User: How can a nanobody grip a site where nonpolar side chains lie among charged ones, and where backbone groups need hydrogen-bond partners? The target is prefoldin subunit beta from Pyrobaculum neutrophilum.

Target: MAQIPPSLQDLVNRFNQAQAQLQSVLLRKQQYEAELKEVEKALAEIEKLPQDAKIYKSVGNFLIPQTKDAALQELKERKELLELHAKTLTRQESMLREQIDKLRDEINKELGKLRGGAQEAAKGGS

Starting nanobody: EVQLVESGGGVVQPGGSLRLSCAASGFTLSNYRMYWYRQAAGIERELIASINRGGDTYYVDSVKGRFTISRDNSENTMYLQMNSLRAEDTGLYYCAKLPEVLGIATAGEFGGGYWGQGTLVTVSS

Computed backbone of the complex, before any changes:
């Protein structure tokens, strides 16, 4: 069994770590995008209601009356926050994909050194 | 599919009692906050009571102390025990499953909620 050089093992470990981080970012991004769709749907439905519609907000076990305008304002503020989070996660995704690409290139370079070294040893030893 | 079916309404004298049932299908009732609403002739539906996932109950002041929500998870059914009934309790009673975003629920069908067809309670002498 050939032993893997420590430098290659370190690159592989960092590559795996970056991929795990990317999967976490993608999951969180999907969660924010799903919530954003739910908020957009709620906004559209509440905008259709009469101005004097009775809307309730649950706070613990209590139901507090809400005006249409107050409900719309709260949901619009949440929408803006979700859009900011999704934008930040999109930037993090791009950075991780670039990091993964650089690590992949470095791993391939180190594998090339191992294959080239084996070919040089085979020529000299034969 | 999600369905809610109310039953148990009828004609009762003032001071009498009725027990309404809300049979749920297509979802597990105890995983959601559930509501009882009522609608008298000529007015909009009004919230009267709710039960959350943990079993905590909420009642509006006009029914507090007279009405009790309960549920039977093995039958996937919610109940409304109505005691000391008054003429103003006359109306069509609905159970509902309403969507919430940030705790905000819409009243009626506009928010994509699920309602039964209602059961009629008449309190008259």
């Amino acid at each position: 069994m050939a032993q893997i050089p420590p430098s290659l093992q370190d690159l592989v470990n960092r590559f795996n770590q970056a991929q795990a981080q990317l999967q976490s970012v993608l999951l969180r991004k999907q969660q924010y995008e799903a919530e954003l769709k739910e908020v957009e749907k709620a906004l559209a439905e509440i905008e259709k209601l009469p101005q004097d519609a009775k809307i309730y907000k649950s706070v613990g076990n209590f139901l507090i009356p809400q005006t249409k305008d107050a409900a719309l304002q709260e949901l619009k503020e949440r929408k803006e926050l979700l859009e900011l989070h999704a934008k930040t996660l999109t930037r993090q995704e791009s950075m991780l994909r670039e990091q993964i690409d650089k690590l992949r290139d470095e791993i391939n370079k180190e594998l090339g050194k191992l294959r080239g070294g084996a070919q040089e040893a085979a020529k000299g030893g034969s | 599919e999600v369905q809610l079916v109310e039953s148990g309404g009828g004609v009762v004298q003032p001071g009498g009692s009725l027990r309404l049932s809300c049979a749920a299908s297509g979802f597990t009732l105890s995983n959601y906050r559930m509501y009882w609403y009522r609608q008298a002739a000529g007015i909009e539906r009004e919230l009267i009571a709710s039960i959350n996932r943990g079993g905590d109950t909420y009642y509006v002041d006009s029914v507090k102390g007279r009405f009790t929500i309960s549920r039977d998870n093995s039958e996937n059914t919610m109940y409304l025990q109505m005691n000391s009934l008054r003429a103003e309790d006359t109306g069509l009673y609905y159970c509902a499953k309403l969507p919430e975003v940030l705790g905000i629920a819409t009243a009626g069908e506009f928010g994509g909620g699920y309602w039964g067809q209602g059961t009629l309670v008449t309190v008259s002498s």

Advisor: It has to cover the nonpolar surface of helices and strands without burying polar groups unpaired. All structures and binding effects here come from computation, not measurement. Numbering is sequential along each chain, and each variant is compared with the parent, the best design so far.

User: What happens with D to H at position 56, T to L at 106 and F to G at 110?

Advisor: Predicted affinity increases, and this variant becomes the parent. In CDR2, H56 adds a hydrogen bond to target N61, which D56 only rested against. In CDR3, L106 meets target A42, whereas T106 grazed I46, and G110 gives up the contact with target L49. Nearby contacts shift too, with binder N52 replacing T57 as a partner for target N61. No single change can take the credit.

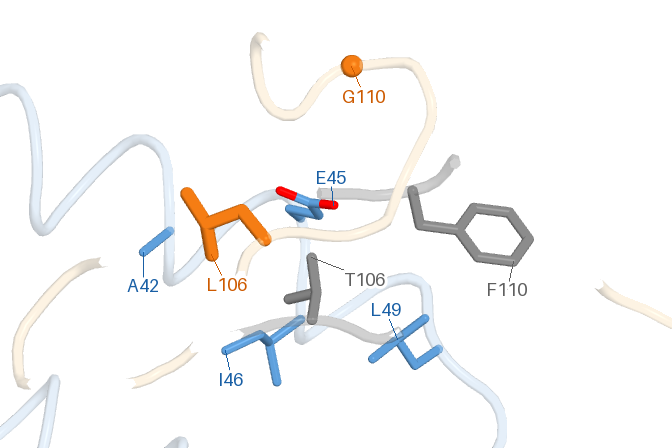
T to L at position 106 and F to G at 110, with old side chains gray, new ones orange and target A42, E45, I46 and L49 blue. In every panel, a dashed line is a polar contact in that particular model; the description keeps to bonds found in a majority of the models.

User: And L back to T at position 106, with A to N at 107?

Advisor: The pair is predicted to improve binding, and both are carried forward. T106 touches target A42 and I46 and hydrogen-bonds to E45. The backbone of binder N107, E109 and G110 also bonds to that glutamate, which A107 only brushed. The loop probably benefits from giving the carboxylate polar partners.

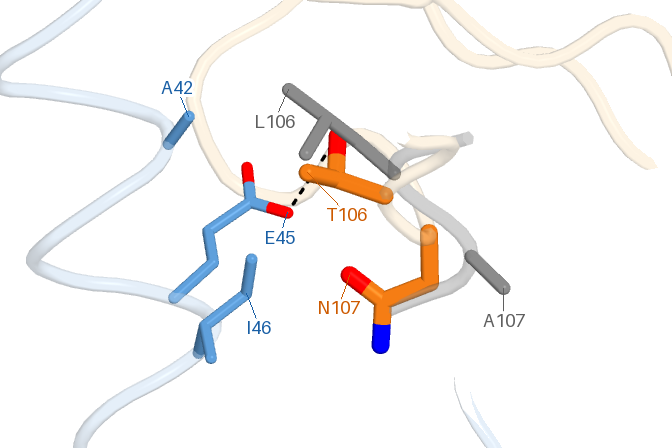
L to T at position 106 and A to N at 107, beside target A42, E45 and I46.

User: What about N to L at position 52, V to A at 101 and G to R at 110?

Advisor: Predicted affinity decreases sharply, so the parent stays. There, N52 bonds to target N61, and V101 nestles against target E38, V39, A42 and L75. Leucine cannot make that side-chain bond and alanine covers less surface, but these are inferences, since the variant has no reliable modelled placement.

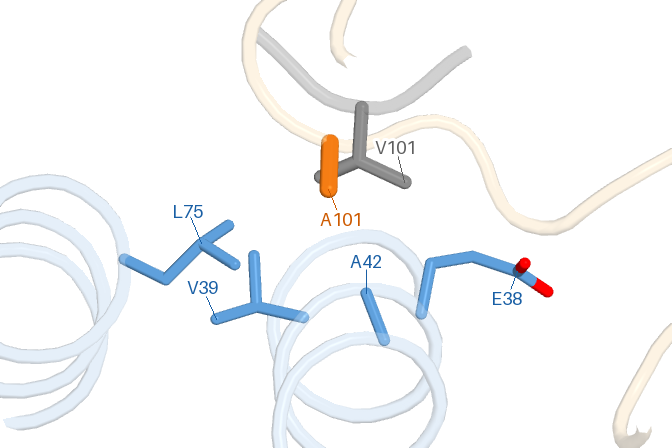
V to A at position 101, with target E38, V39, A42 and L75.

User: How does I to F at position 104 fare, with G to S at 110?

Advisor: It is predicted to impair binding severely, leaving no trustworthy complex. The parent's I104 sits among target K57, A71 and L75, where a ring may be too bulky. Serine could also disturb the backbone bond from G110 to target E45.

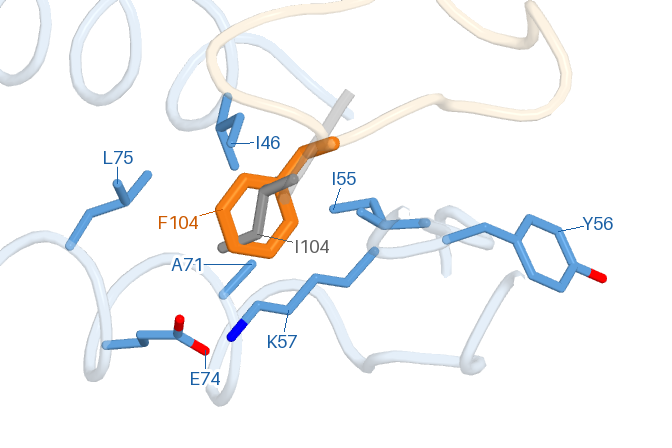
I to F at position 104, near target K57, A71 and L75.

User: Consider G to D at position 103, I to M at 104 and T to Y at 106.

Advisor: Predicted affinity falls steeply, and the binding geometry becomes uncertain. In the parent, G103 pairs backbone to backbone with target S58, in a strand. Aspartate may crowd that pairing, methionine reshapes a nonpolar contact, and tyrosine is unlikely to reproduce the bond from T106 to target E45.

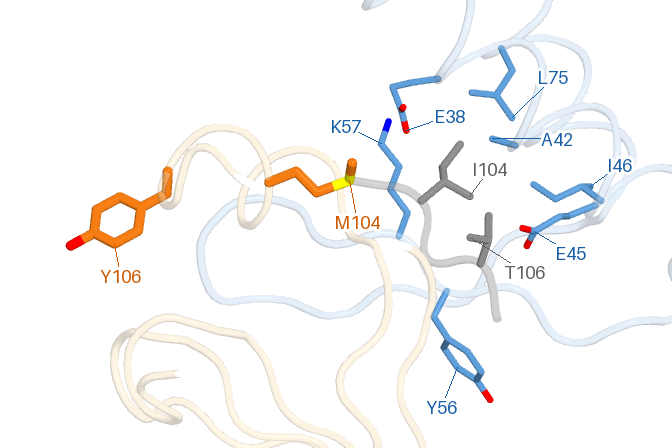
I to M at position 104 and T to Y at 106, overlaid on the parent's pose near target A42, E45, I46 and L75.

User: What does V to I at position 101 do alone?

Advisor: It is predicted to impair binding greatly. Isoleucine adds just one carbon, yet the nanobody can no longer be placed with confidence. This suggests that valine already fills the space against the target's helices.

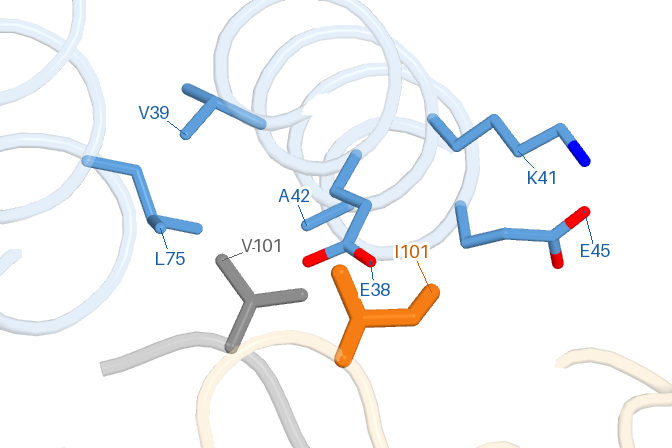
V to I at position 101, facing target E38, V39, A42 and L75.

User: And N to Y at position 52, with G to H at 103?

Advisor: Predicted affinity decreases markedly, with no dependable structure to inspect. Both changes introduce rings, which might disrupt the parent's hydrogen bonds from N52 to target N61 and from G103 to target S58.

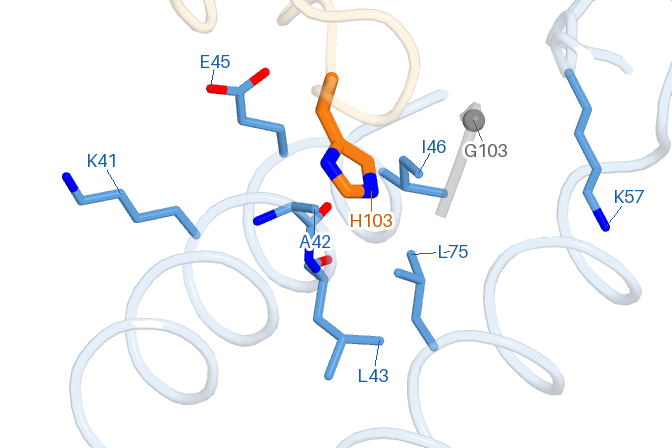
G to H at position 103, laid onto the parent's pose near target A42, I46, K57 and L75.

User: Suppose H to G at position 56 and Y to N at 58 accompany V to I at 101?

Advisor: A large loss of affinity is predicted, and the new contacts cannot be determined. The smaller CDR2 residues may forfeit the hold of H56 on target N61 and of Y58 on target Y56 and L63. However, I101 is damaging by itself, so their cost is unknown.

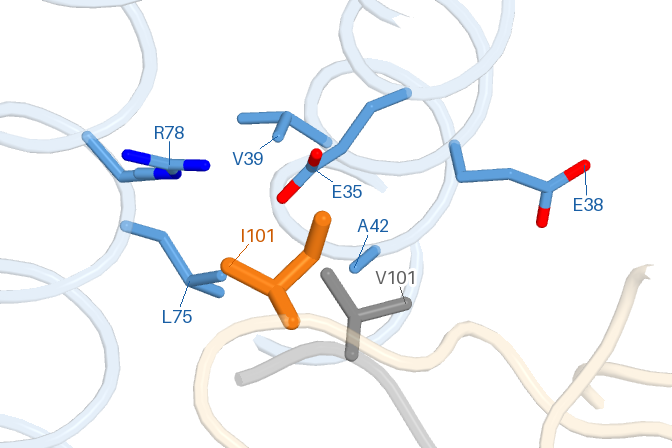
V to I at position 101, among target E38, V39, A42, L75 and R78.

User: What of H to N at position 56, E to Q at 109 and G to F at 110?

Advisor: Predicted affinity decreases, and the parent is retained. Binder N56 preserves the bond to target N61, and F110 adds contact with target K41, A44 and E45. Q109 keeps its backbone bond to target E45 but loses the salt bridge E109 makes with K48. That loss may outweigh the extra packing, though the changes are not separated.

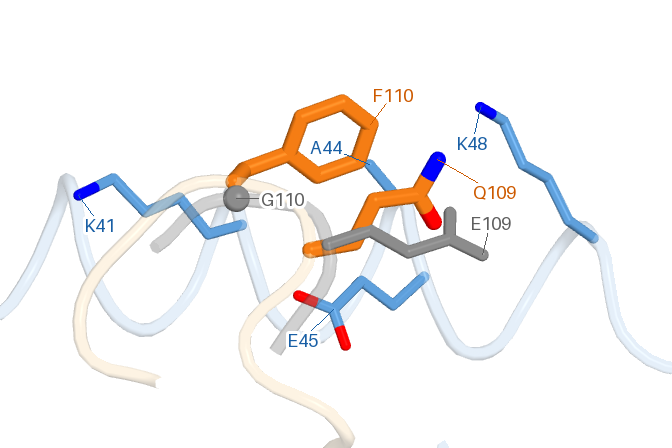
E to Q at position 109 and G to F at 110, with target K41, A44, E45 and K48.

User: How about S to D at position 50, L to I at 102 and G to E at 103?

Advisor: Together they are predicted to impair binding heavily, and no credible arrangement emerges. The parent's S50 skims target L63, while L102 lies against target E74, L75 and R78. New acids may be costly at a site already rich in glutamate, and isoleucine's branching may fit less well.

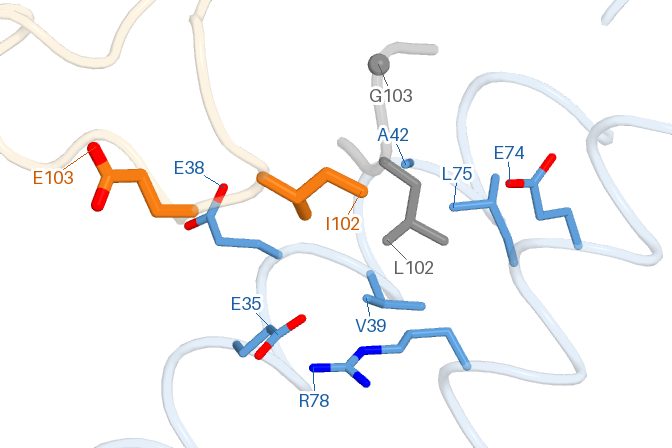
L to I at position 102 and G to E at 103, superimposed on the parent's pose near target E38, E74, L75 and R78.

User: And Y to T at position 35, Y to W at 58 and G to S at 110?

Advisor: Predicted affinity drops far below the parent's, and the interface is unresolved. Binder Y35, in CDR1, has only glancing contact with target L63. Tryptophan may be too large where Y58 meets target Y56 and L63, but the contacts do not single out a cause.

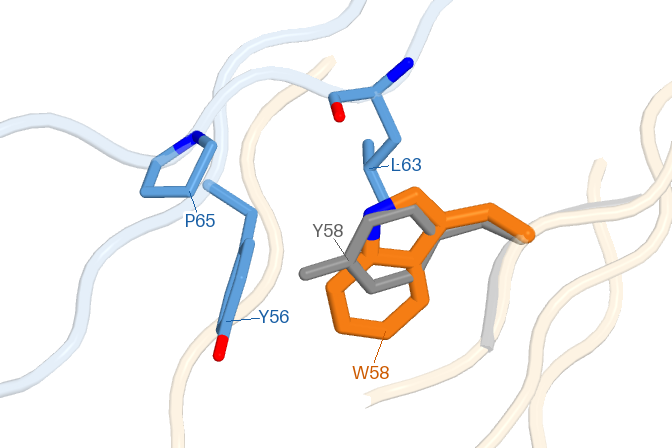
Y to W at position 58, overlaid on the parent's pose beside target Y56, L63 and P65.

User: What if H to N at position 56 is paired with V to I at 101?

Advisor: This variant is predicted to impair binding strongly and cannot be positioned reliably. Asparagine at 56 reaches target N61 in an earlier variant, so crowding of the helices by I101 is the likelier explanation.

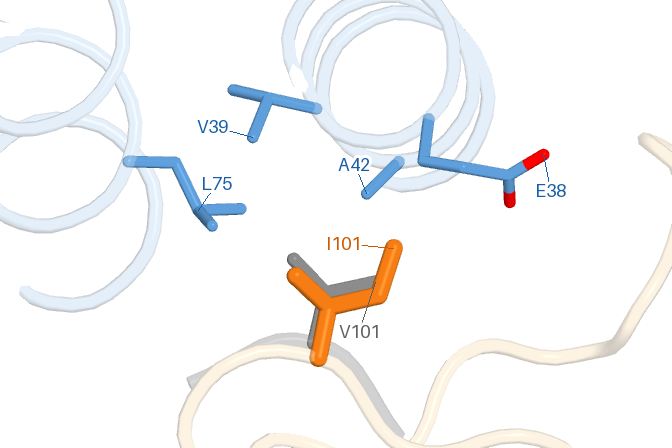
V to I at position 101, next to target E38, V39, A42 and L75.

User: What does I to L at position 104 do?

Advisor: Predicted affinity decreases greatly, with no convincing bound structure. Leucine matches isoleucine in size but branches farther from the backbone, so the surface formed by target K57, A71 and L75 appears to select for shape.

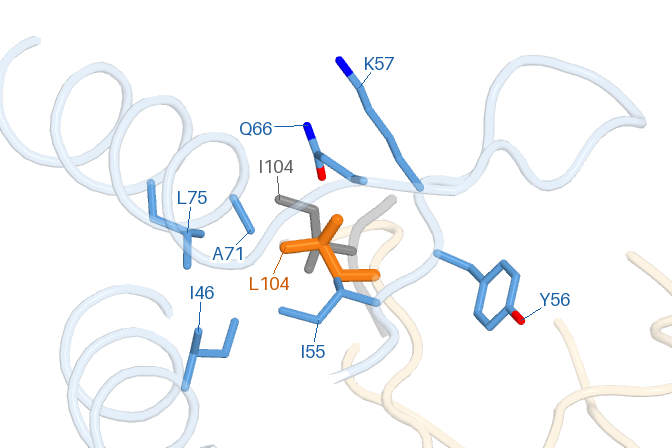
I to L at position 104, surrounded by target I55, K57, A71 and L75.

User: And R to H at position 33, with L to E at 102?

Advisor: These are predicted to impair binding severely, leaving the placement in doubt. The parent's R33, in CDR1, bonds to target S58 and leans on L63, and histidine may be too short for that. Glutamate at 102 would put charge beside target L75 and acidic E74, which nearby R78 may not offset.

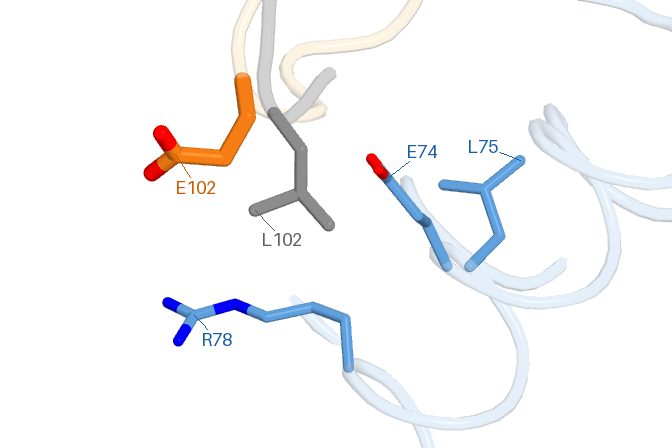
L to E at position 102, with target E74, L75 and R78.

User: What about G to W at position 103?

Advisor: Predicted affinity plunges, and the model settles on no clear complex. Glycine probably lets the loop approach target S58 closely enough to pair backbones. That fits the large losses with D, H and E here, although those variants carry other changes.

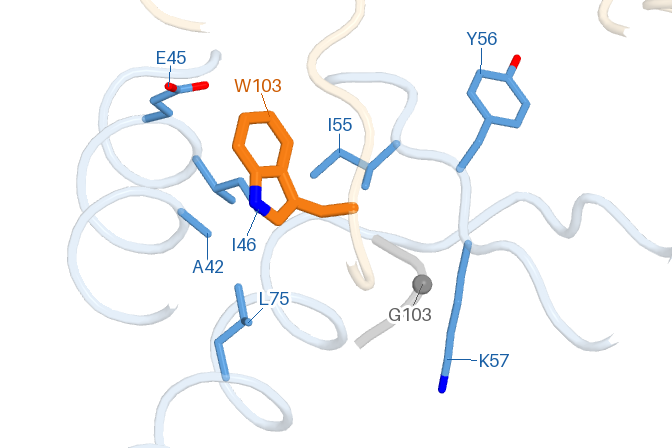
G to W at position 103, laid onto the parent's pose near target I46, Y56, K57 and L75.

User: And A to I at position 105?

Advisor: Predicted affinity increases, and the change is kept. I105 retains alanine's backbone bond with target Y56 and adds side-chain contact with Y56 and L63, plausibly burying more nonpolar surface. The gain comes even though G110 loses its bond to target E45 and binder E109 lies close to that like charge.

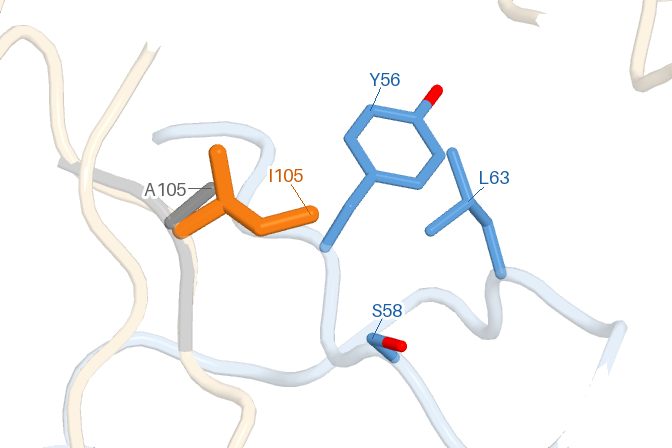
A to I at position 105, beside target Y56, S58 and L63.

User: Which design is best overall?

Advisor: The variant with I105, which also differs from the start by H56, N107 and G110. Its predicted affinity is far higher than the starting nanobody's, with moderate confidence in the modelled interface.

Final nanobody: EVQLVESGGGVVQPGGSLRLSCAASGFTLSNYRMYWYRQAAGIERELIASINRGGHTYYVDSVKGRFTISRDNSENTMYLQMNSLRAEDTGLYYCAKLPEVLGIITNGEGGGGYWGQGTLVTVSS

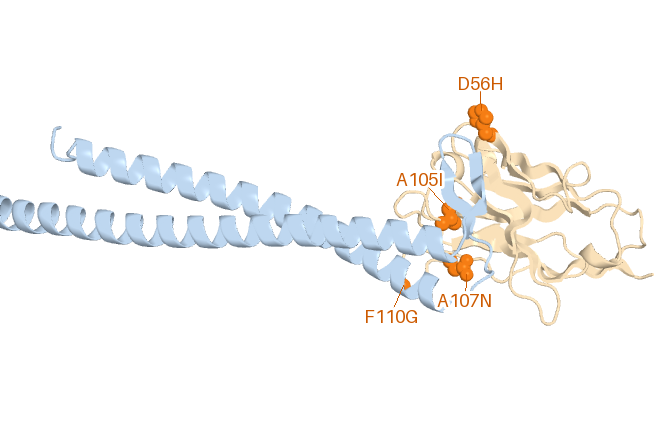
The whole final complex, with the target pale blue, the binder pale orange and side chains that differ from the start as orange spheres.

User: What does this target want from a binder?

Advisor: The predictions favor a closely fitted CDR3. V101, L102 and I104 supply aliphatic side chains against the target's helices. G103 and I105 pair with the strand backbone, and I105 also covers target Y56 and L63. A small polar T106 and the backbone of residues 107 to 109 satisfy target E45. In support, polar N52 and H56 bond to target N61, R33 reaches target S58, and aromatic Y58 covers the nonpolar strand surface, though none of these four is changed alone.

The predictions argue most directly against bulk at 103 and against even conservative swaps at 101 and 104. Less certainly, they disfavor acids at 102 and 103. A larger nonpolar side chain is favored at 105, where it reaches more of the target while keeping the backbone bond.